Edits to a minibinder against the curamycin polyketide synthase acyl carrier protein

The binder covered a largely helical surface on the acyl carrier protein of curamycin polyketide synthase, where leucines and glycines lay among charged and polar residues. All structures and changes in binding described here were computed, and none was measured.

Target sequence: MSNTLSYPELADLIQARAGVSITPADLEQPGAHFDDFGVDSLGLLGVVGELENRHGLKVTTGAESAKTPAEFLQLVNSSLSAKAGA

Starting binder, of 94 residues: SSLIERVIDAFKNLLKFIEEKVEDEYRIGADIFKRVIEHIESYSPEERERKGRLIIRVATGAVGDFLKQVPNPEIYSGYVNEALRLAKEWLRNQ

The two are predicted to dock like this:
Amino acid sequence: MSNTLSYPELADLIQARAGVSITPADLEQPGAHFDDFGVDSLGLLGVVGELENRHGLKVTTGAESAKTPAEFLQLVNSSLSAKAGA
Amino acid sequence: SSLIERVIDAFKNLLKFIEEKVEDEYRIGADIFKRVIEHIESYSPEERERKGRLIIRVATGAVGDFLKQVPNPEIYSGYVNEALRLAKEWLRNQ
């Protein structure tokens, strides 16, 4: 429905596509790094792939290289918001 | 070669077949799987063994998403079944 990915949705995607149990609170921590949770760029590519399939388009180039959940969400949501205006 | 390398090779063979058969309108799903394989190829042999569960989960997910989109998913079944057979064997040995 929304073209804005939330922390709860990101946690669900990481569990589903990277196989790492993680909570929205873990992702929201100001110093959170994906490396701290064992989520690497391949795992994030799995999440990006799910998002691109849902939207039928390229969502964001390079989001899988993001180091923090906040950076990842900023990149993805910028891309999703641009699509919503089209 | 190691069992994880055989798993990866099976997914690469599936990708090669997909690239031979896929029509332009299904290219997004095929391109996602290609990016997944390219990322896996960037891992050292040691990383591939250590990250085998992640490799299998992400690759299987990308294949599943692709197969949901195509009109004739059965044409890929031989390659898919071989990749999954080896993946299950690797997982069983963990």
């Amino acid at each position: 429905m929304s073209n804005t990915l939330s922390y709860p949705e990101l946690a669900d995607l990481i569990q589903a596509r990277a196989g790492v149990s993680i909570t929205p609170a873990d992702l929201e921590q100001p110093g959170a790094h994906f490396d701290d949770f064992g989520v690497d760029s391949l795992g994030l590519l799995g999440v990006v792939g799910e998002l691109e399939n849902r939207h039928g388009l390229k969502v964001t180039t390079g989001a899988e290289s993001a180091k923090t959940p906040a950076e990842f969400l900023q990149l993805v949501n910028s891309s999703l918001s641009a699509k919503a205006g089209a | 070669s190691s069992l994880i390398e055989r798993v990866i090779d099976a997914f690469k063979n599936l990708l090669k077949f997909i690239e031979e058969k896929v029509e332009d309108e299904y290219r997004i799903g095929a391109d996602i799987f290609k990016r997944v394989i390219e990322h896996i190829e960037s891992y050292s042999p040691e990383e591939r063994e250590r990250k085998g569960r992640l490799i299998i989960r992400v690759a299987t997910g990308a294949v599943g998403d692709f197969l949901k989109q195509v009109p004739n998913p059965e044409i890929y079944s031989g390659y898919v079944n071989e990749a999954l057979r080896l993946a299950k064997e690797w997982l069983r040995n963990q």

The binder faced the target mainly through its second and third helices. Each variant was made from the current lead, initially the starting design, and compared with it. Edits were carried forward only when the lead changed.

(1) With isoleucine in place of the binder's Val36 and glutamine in place of Leu54, predicted binding went up. On helix 2, Ile36 touched the target's Leu45, as valine had. On helix 3, Leu54 had rested against the target's Ala18 and Leu42; glutamine kept the Leu42 contact and hydrogen-bonded to Asp40. Its amide plausibly suited this boundary between nonpolar and acidic surface, although neither edit was tested alone. The variant became the current lead.

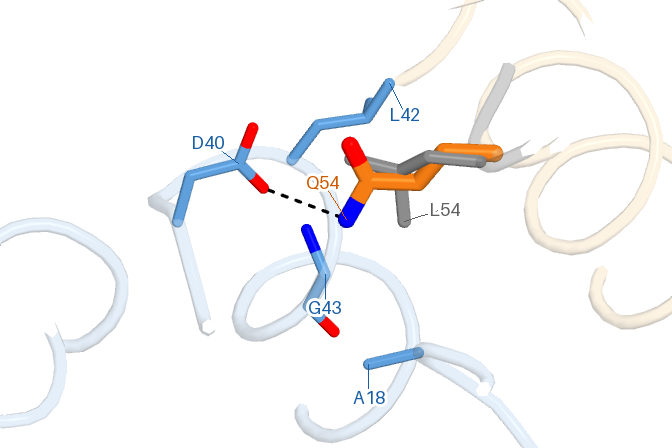
Glutamine in place of Leu54 near the target's Ala18, Asp40 and Leu42, with the old side chain gray, the new one orange and target residues blue. Dashes in these pictures mark polar contacts in a single prediction; the discussion ignores those that don't recur across predictions.

(2) The variant with serine in place of Ile32 and arginine in place of Leu91 probably rose above the current lead in predicted affinity. Ile32, on helix 2, had lain against the target's Leu45 and Gly49, whereas serine hydrogen-bonded to Glu52. A small hydroxyl-bearing residue may have fitted better beside that carboxylate. Arg91, on helix 4, made no lasting target contact, like the leucine before it, but could have contributed indirectly. Both edits passed into the current lead.

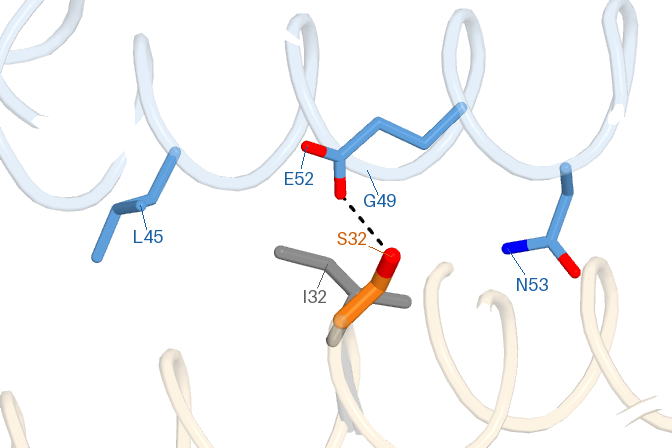
Serine in place of Ile32, with the target's Leu45, Gly49 and Glu52.

(3) When the binder took on alanine in place of Gly52 and asparagine in place of Gln54, both on helix 3, its predicted engagement was preserved. Neither residue at binder position 52 made steady contact. The shorter Asn54 lost the hydrogen bond to the target's Asp40 and only grazed Ala18 and Leu42, which suggested that this bond was dispensable. The lead was unchanged.

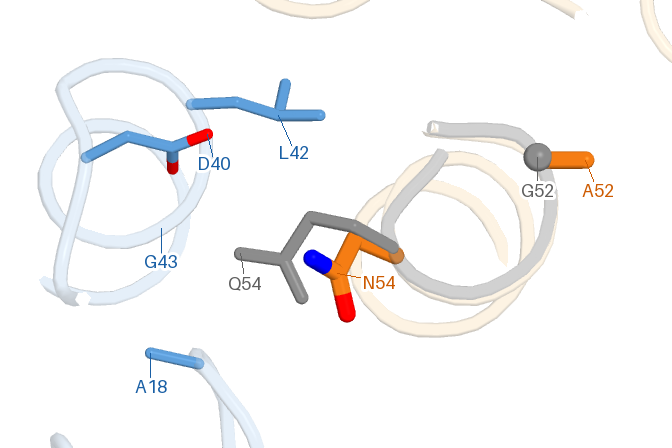
Asparagine in place of Gln54 and alanine in place of Gly52, near the target's Asp40 and Leu42.

(4) The form with phenylalanine in place of Tyr43 and glutamate in place of Asp65 was predicted to grip the target about as tightly. The loop residue Phe43 still met the target's Leu42, so the hydroxyl seemed unnecessary. On helix 3, Glu65 reproduced aspartate's salt bridge to the target's Arg17, its contacts with Glu50 and Asn53, and its proximity to the like charge of Glu50. Neither edit was kept.

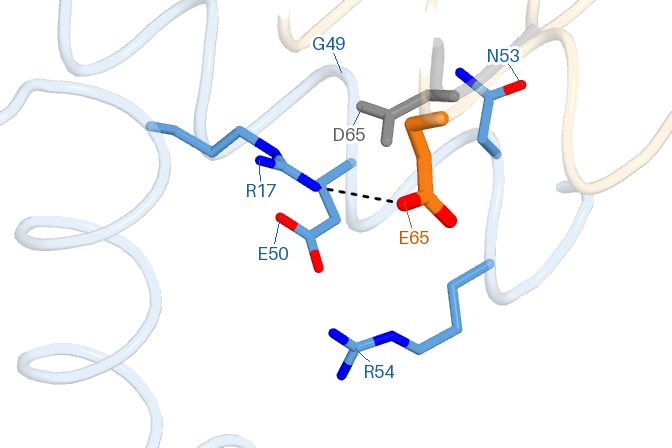
Glutamate in place of Asp65, with the target's Arg17, Glu50 and Asn53.

(5) With arginine in place of Ser32 and threonine in place of Lys51, predicted binding went down. Arg32 replaced serine's hydrogen bond with a salt bridge to the target's Glu52 and also reached Gly49 and Asn53. However, Thr51 on helix 3 lost lysine's salt bridge to the target's Asp40, and the binder's Ile28 lost contact with Glu52 and Leu57. Either loss might have outweighed the gains, and the variant was discarded.

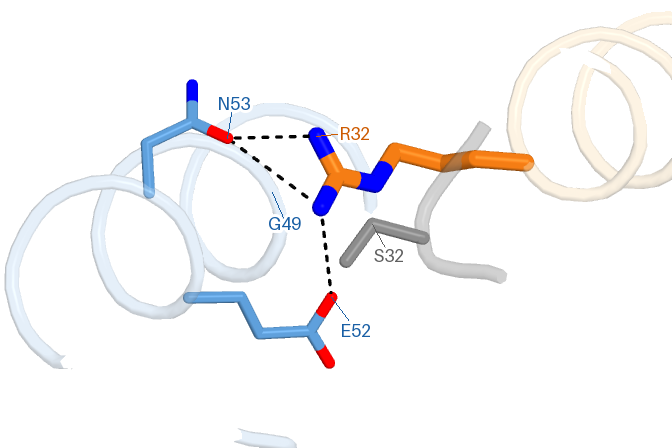
Arginine in place of Ser32, with the target's Gly49, Glu52 and Asn53.

(6) For aspartate in place of Ile28 and glycine in place of Asp65, predicted affinity sank far below that of the current lead. Ile28, on helix 2, had nestled against the target's Glu52, Leu57 and Lys58; aspartate retained only Lys58. Gly65 gave up the salt bridge to the target's Arg17 and may also have loosened its helix. The two effects could not be separated, and both edits were dropped.

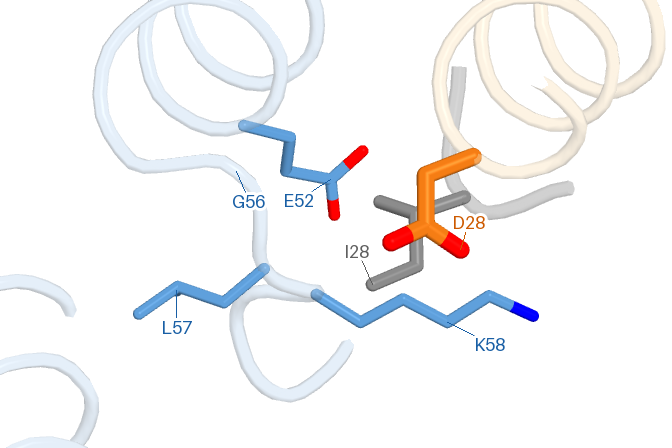
Aspartate in place of Ile28, with the target's Glu52, Leu57 and Lys58.

(7) When the binder took on phenylalanine in place of Ile28 and alanine in place of Gly61, its predicted engagement was impaired. Phe28 kept isoleucine's partners and added the target's Gly56. On helix 3, the backbone of Gly61 had hydrogen-bonded to the target's Arg17, which alanine merely touched. The added methyl group may have obstructed that close approach, or the ring may have fitted poorly. The lead stood.

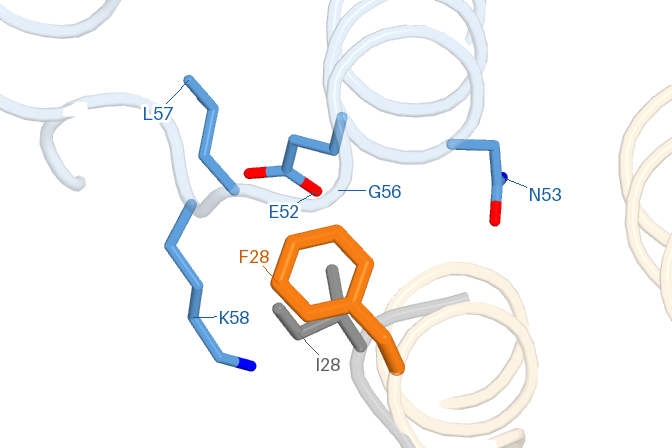
Phenylalanine in place of Ile28, with the target's Glu52, Gly56, Leu57 and Lys58.

(8) The form with isoleucine in place of Ser32 and threonine in place of Gln69 held the target less tightly in the model. Restoring isoleucine traded the hydrogen bond to the target's Glu52 for contact with Leu45 and Gly49. Thr69 still touched the target's Asn53, as glutamine had. Position 32 was thus the likelier cause, in agreement with variant 2, and the lead was retained.

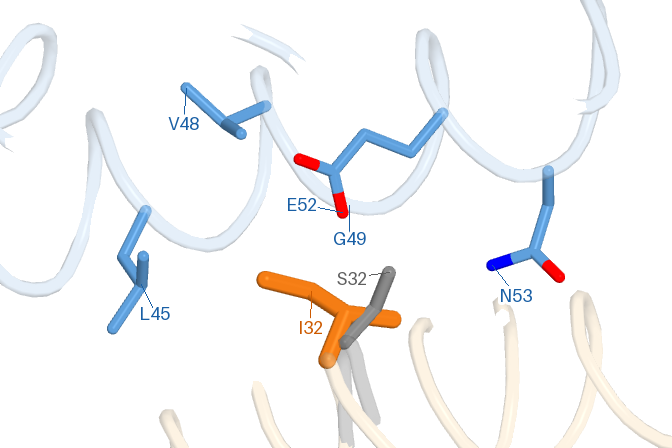
Isoleucine in place of Ser32, with the target's Leu45, Gly49 and Glu52.

(9) With alanine in place of Ile28 and threonine in place of Gln69, predicted binding went down sharply. Alanine was too short to maintain contact with the target's Glu52, Leu57 or Lys58, while Thr69 again stayed against Asn53. The same threonine had accompanied a smaller decline in variant 8, which pointed to the lost bulk of Ile28 as a substantial cost. Neither edit was adopted.

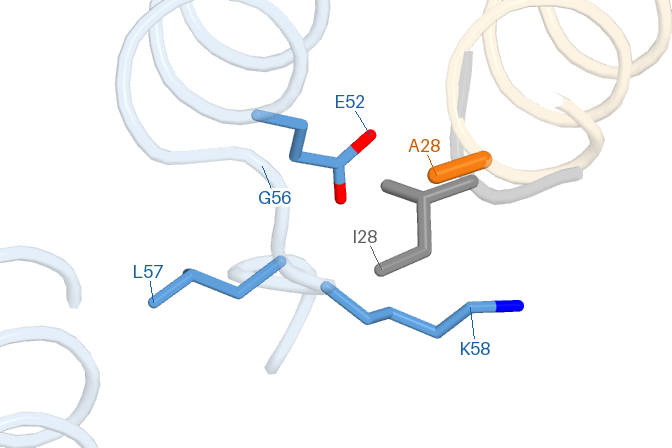
Alanine in place of Ile28, with the target's Glu52, Leu57 and Lys58.

(10) The variant with serine in place of Ile40 and glutamine in place of Asp65 probably fell below the current lead in predicted affinity. On helix 2, Ser40 scarcely reached the target's Leu42, which isoleucine had helped cover. Neutral Gln65 remained against the target's Glu50 and Asn53 and removed the like-charge pairing, but forfeited the salt bridge to Arg17. Either loss could have accounted for the result, and the lead stood.

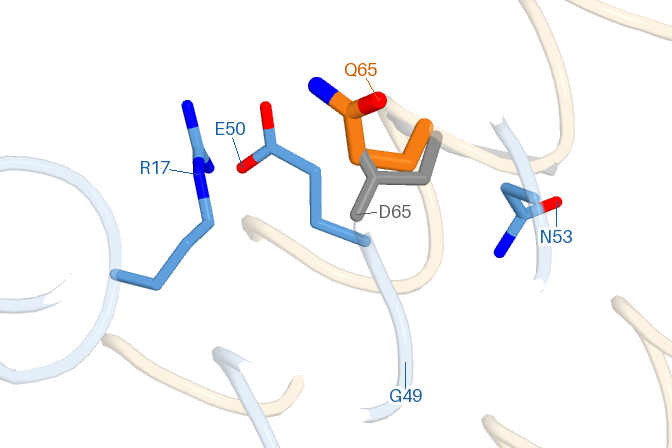
Glutamine in place of Asp65, with the target's Arg17, Glu50 and Asn53.

(11) When the binder took on asparagine in place of Asp9 and lysine in place of His39, its engagement was predicted to be preserved. Position 9, on helix 1, stayed clear of the target. On helix 2, lysine matched histidine's hydrogen bond to the target's Ser41 and its contacts with Leu42 and Leu45, presumably because it also combined a polar nitrogen with a carbon framework. The edits were not kept.

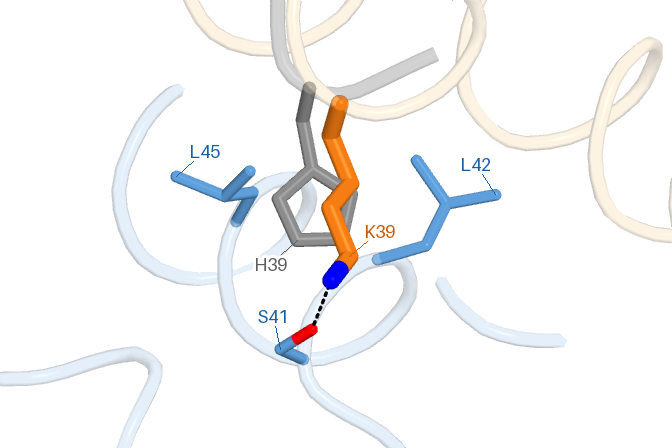
Lysine in place of His39, with the target's Ser41, Leu42 and Leu45.

(12) The form with lysine in place of Arg35 and valine in place of Ile36 was computed to grip about as tightly. On helix 2, Lys35 maintained arginine's salt bridge to the target's Glu52 and additionally touched Leu45, which Val36 still reached. Both edits conserved the local chemistry, and the tolerance of valine cast doubt on isoleucine's part in the gain of variant 1. The lead was unchanged.

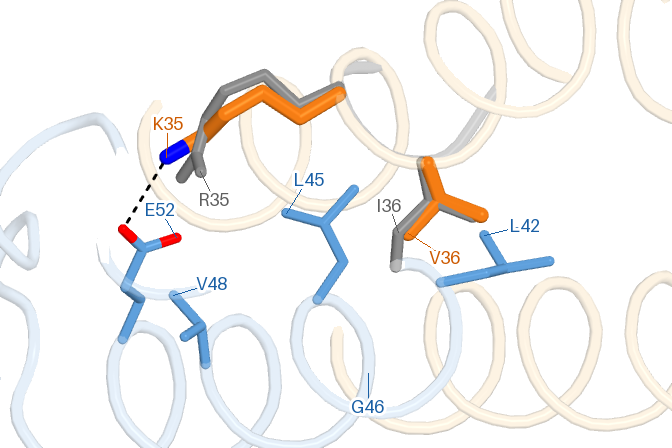
Lysine in place of Arg35 and valine in place of Ile36, with the target's Leu45 and Glu52.

(13) With methionine in place of Ser32 and glutamate in place of Leu84, predicted binding went down. Methionine spread across the target's Leu45, Val48 and Gly49 but lost the hydrogen bond to Glu52, much as isoleucine had. Position 84, on helix 4, had no steady target contact before or after, although a charge there might have disturbed the binder's fold. The variant was set aside.

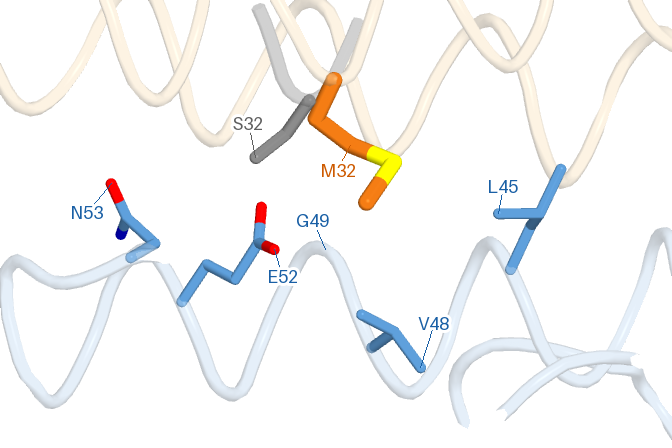
Methionine in place of Ser32, with the target's Leu45, Val48, Gly49 and Glu52.

(14) For tryptophan in place of Arg35 and aspartate in place of Gly61, predicted affinity lay far below that of the current lead. Trp35 leaned on the target's Thr61, and the salt bridge to Glu52 disappeared. The binder's Asp61 touched the target's Arg17 without forming a salt bridge, and glycine's backbone hydrogen bond was lost. Both losses probably mattered, and neither edit was retained.

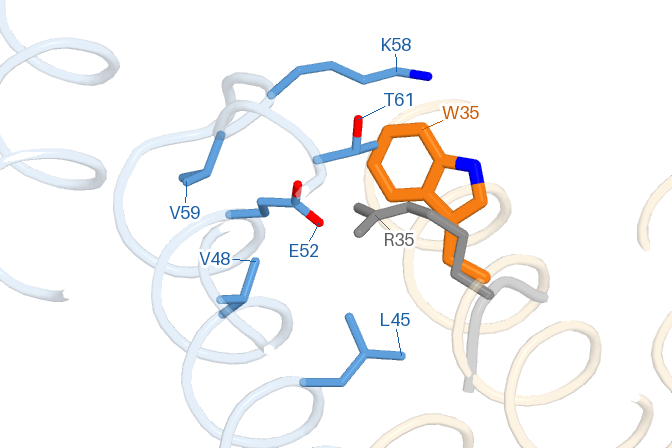
Tryptophan in place of Arg35, with the target's Glu52 and Thr61.

(15) When the binder took on lysine in place of His39 and alanine in place of Gly64, its modelled engagement was preserved. Lysine again reproduced histidine's contacts with the target's Ser41, Leu42 and Leu45. Position 64, on helix 3, made no sustained contact as either residue and apparently had room for a methyl group. The lead stayed as it was.

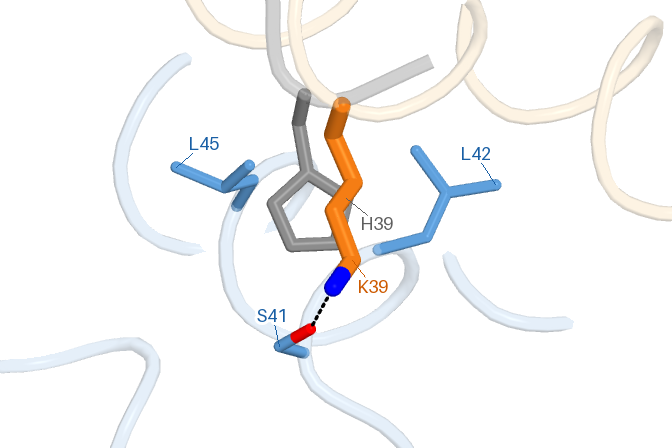
Lysine in place of His39, beside the target's Ser41, Leu42 and Leu45.

(16) The form with alanine in place of both Arg35 and Val58 was predicted to grip less tightly. Ala35 lost the salt bridge to the target's Glu52 and only brushed Leu45. On helix 3, Ala58 still met the target's Leu42, though with a smaller side chain, and the binder's Gln54 lost its bond to Asp40. The missing positive charge was a plausible but unisolated cause, and the edits were dropped.

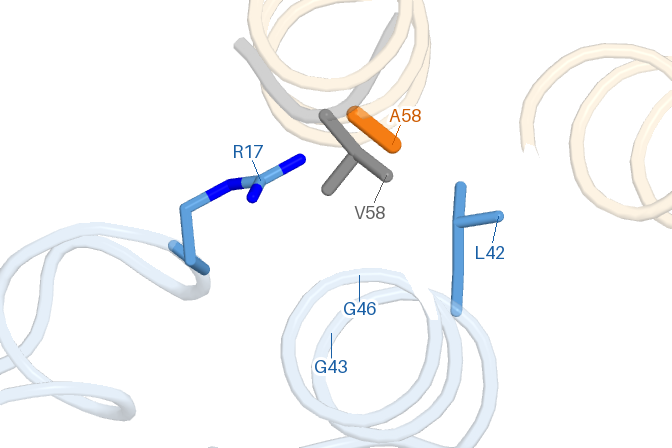
Alanine in place of Val58, with the target's Arg17, Leu42 and Gly46.

The best design overall was variant 2, which carried Ser32, Ile36, Gln54 and Arg91. It was predicted to bind far better than the starting design, with a confidently modelled interface.

Final binder: SSLIERVIDAFKNLLKFIEEKVEDEYRIGADSFKRIIEHIESYSPEERERKGRQIIRVATGAVGDFLKQVPNPEIYSGYVNEALRLAKEWRRNQ

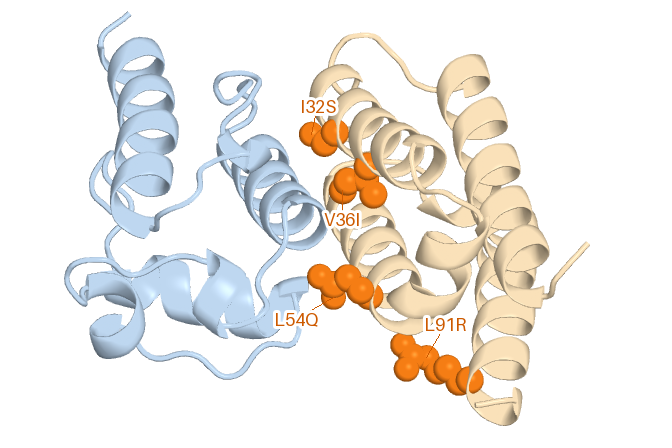
The final complex, with the target pale blue, the binder pale orange and side chains differing from the start as orange spheres.

Because edits came in pairs, the preferences of individual positions remained inferences. The predictions favored nonpolar cover over the target's Leu42 and Leu45, supplied by the binder's Ile40 and Val58, isoleucine or valine at 36, and an aromatic ring at 43. Histidine or lysine at 39 linked this patch to the target's Ser41. Beside the target's Leu57 and Lys58, isoleucine at binder position 28 fared best.

Around these contacts, the predictions favored matched polar partners: binder Ser32 and a positive residue at 35 for the target's Glu52, Lys51 with an amide at 54 near Asp40, and Gly61 with an acidic residue at 65 for Arg17. They argued against a small or acidic residue at 28, bulk at 32, a side chain at 61, a small polar residue at 40, and loss of charge at 35, 51 or 65.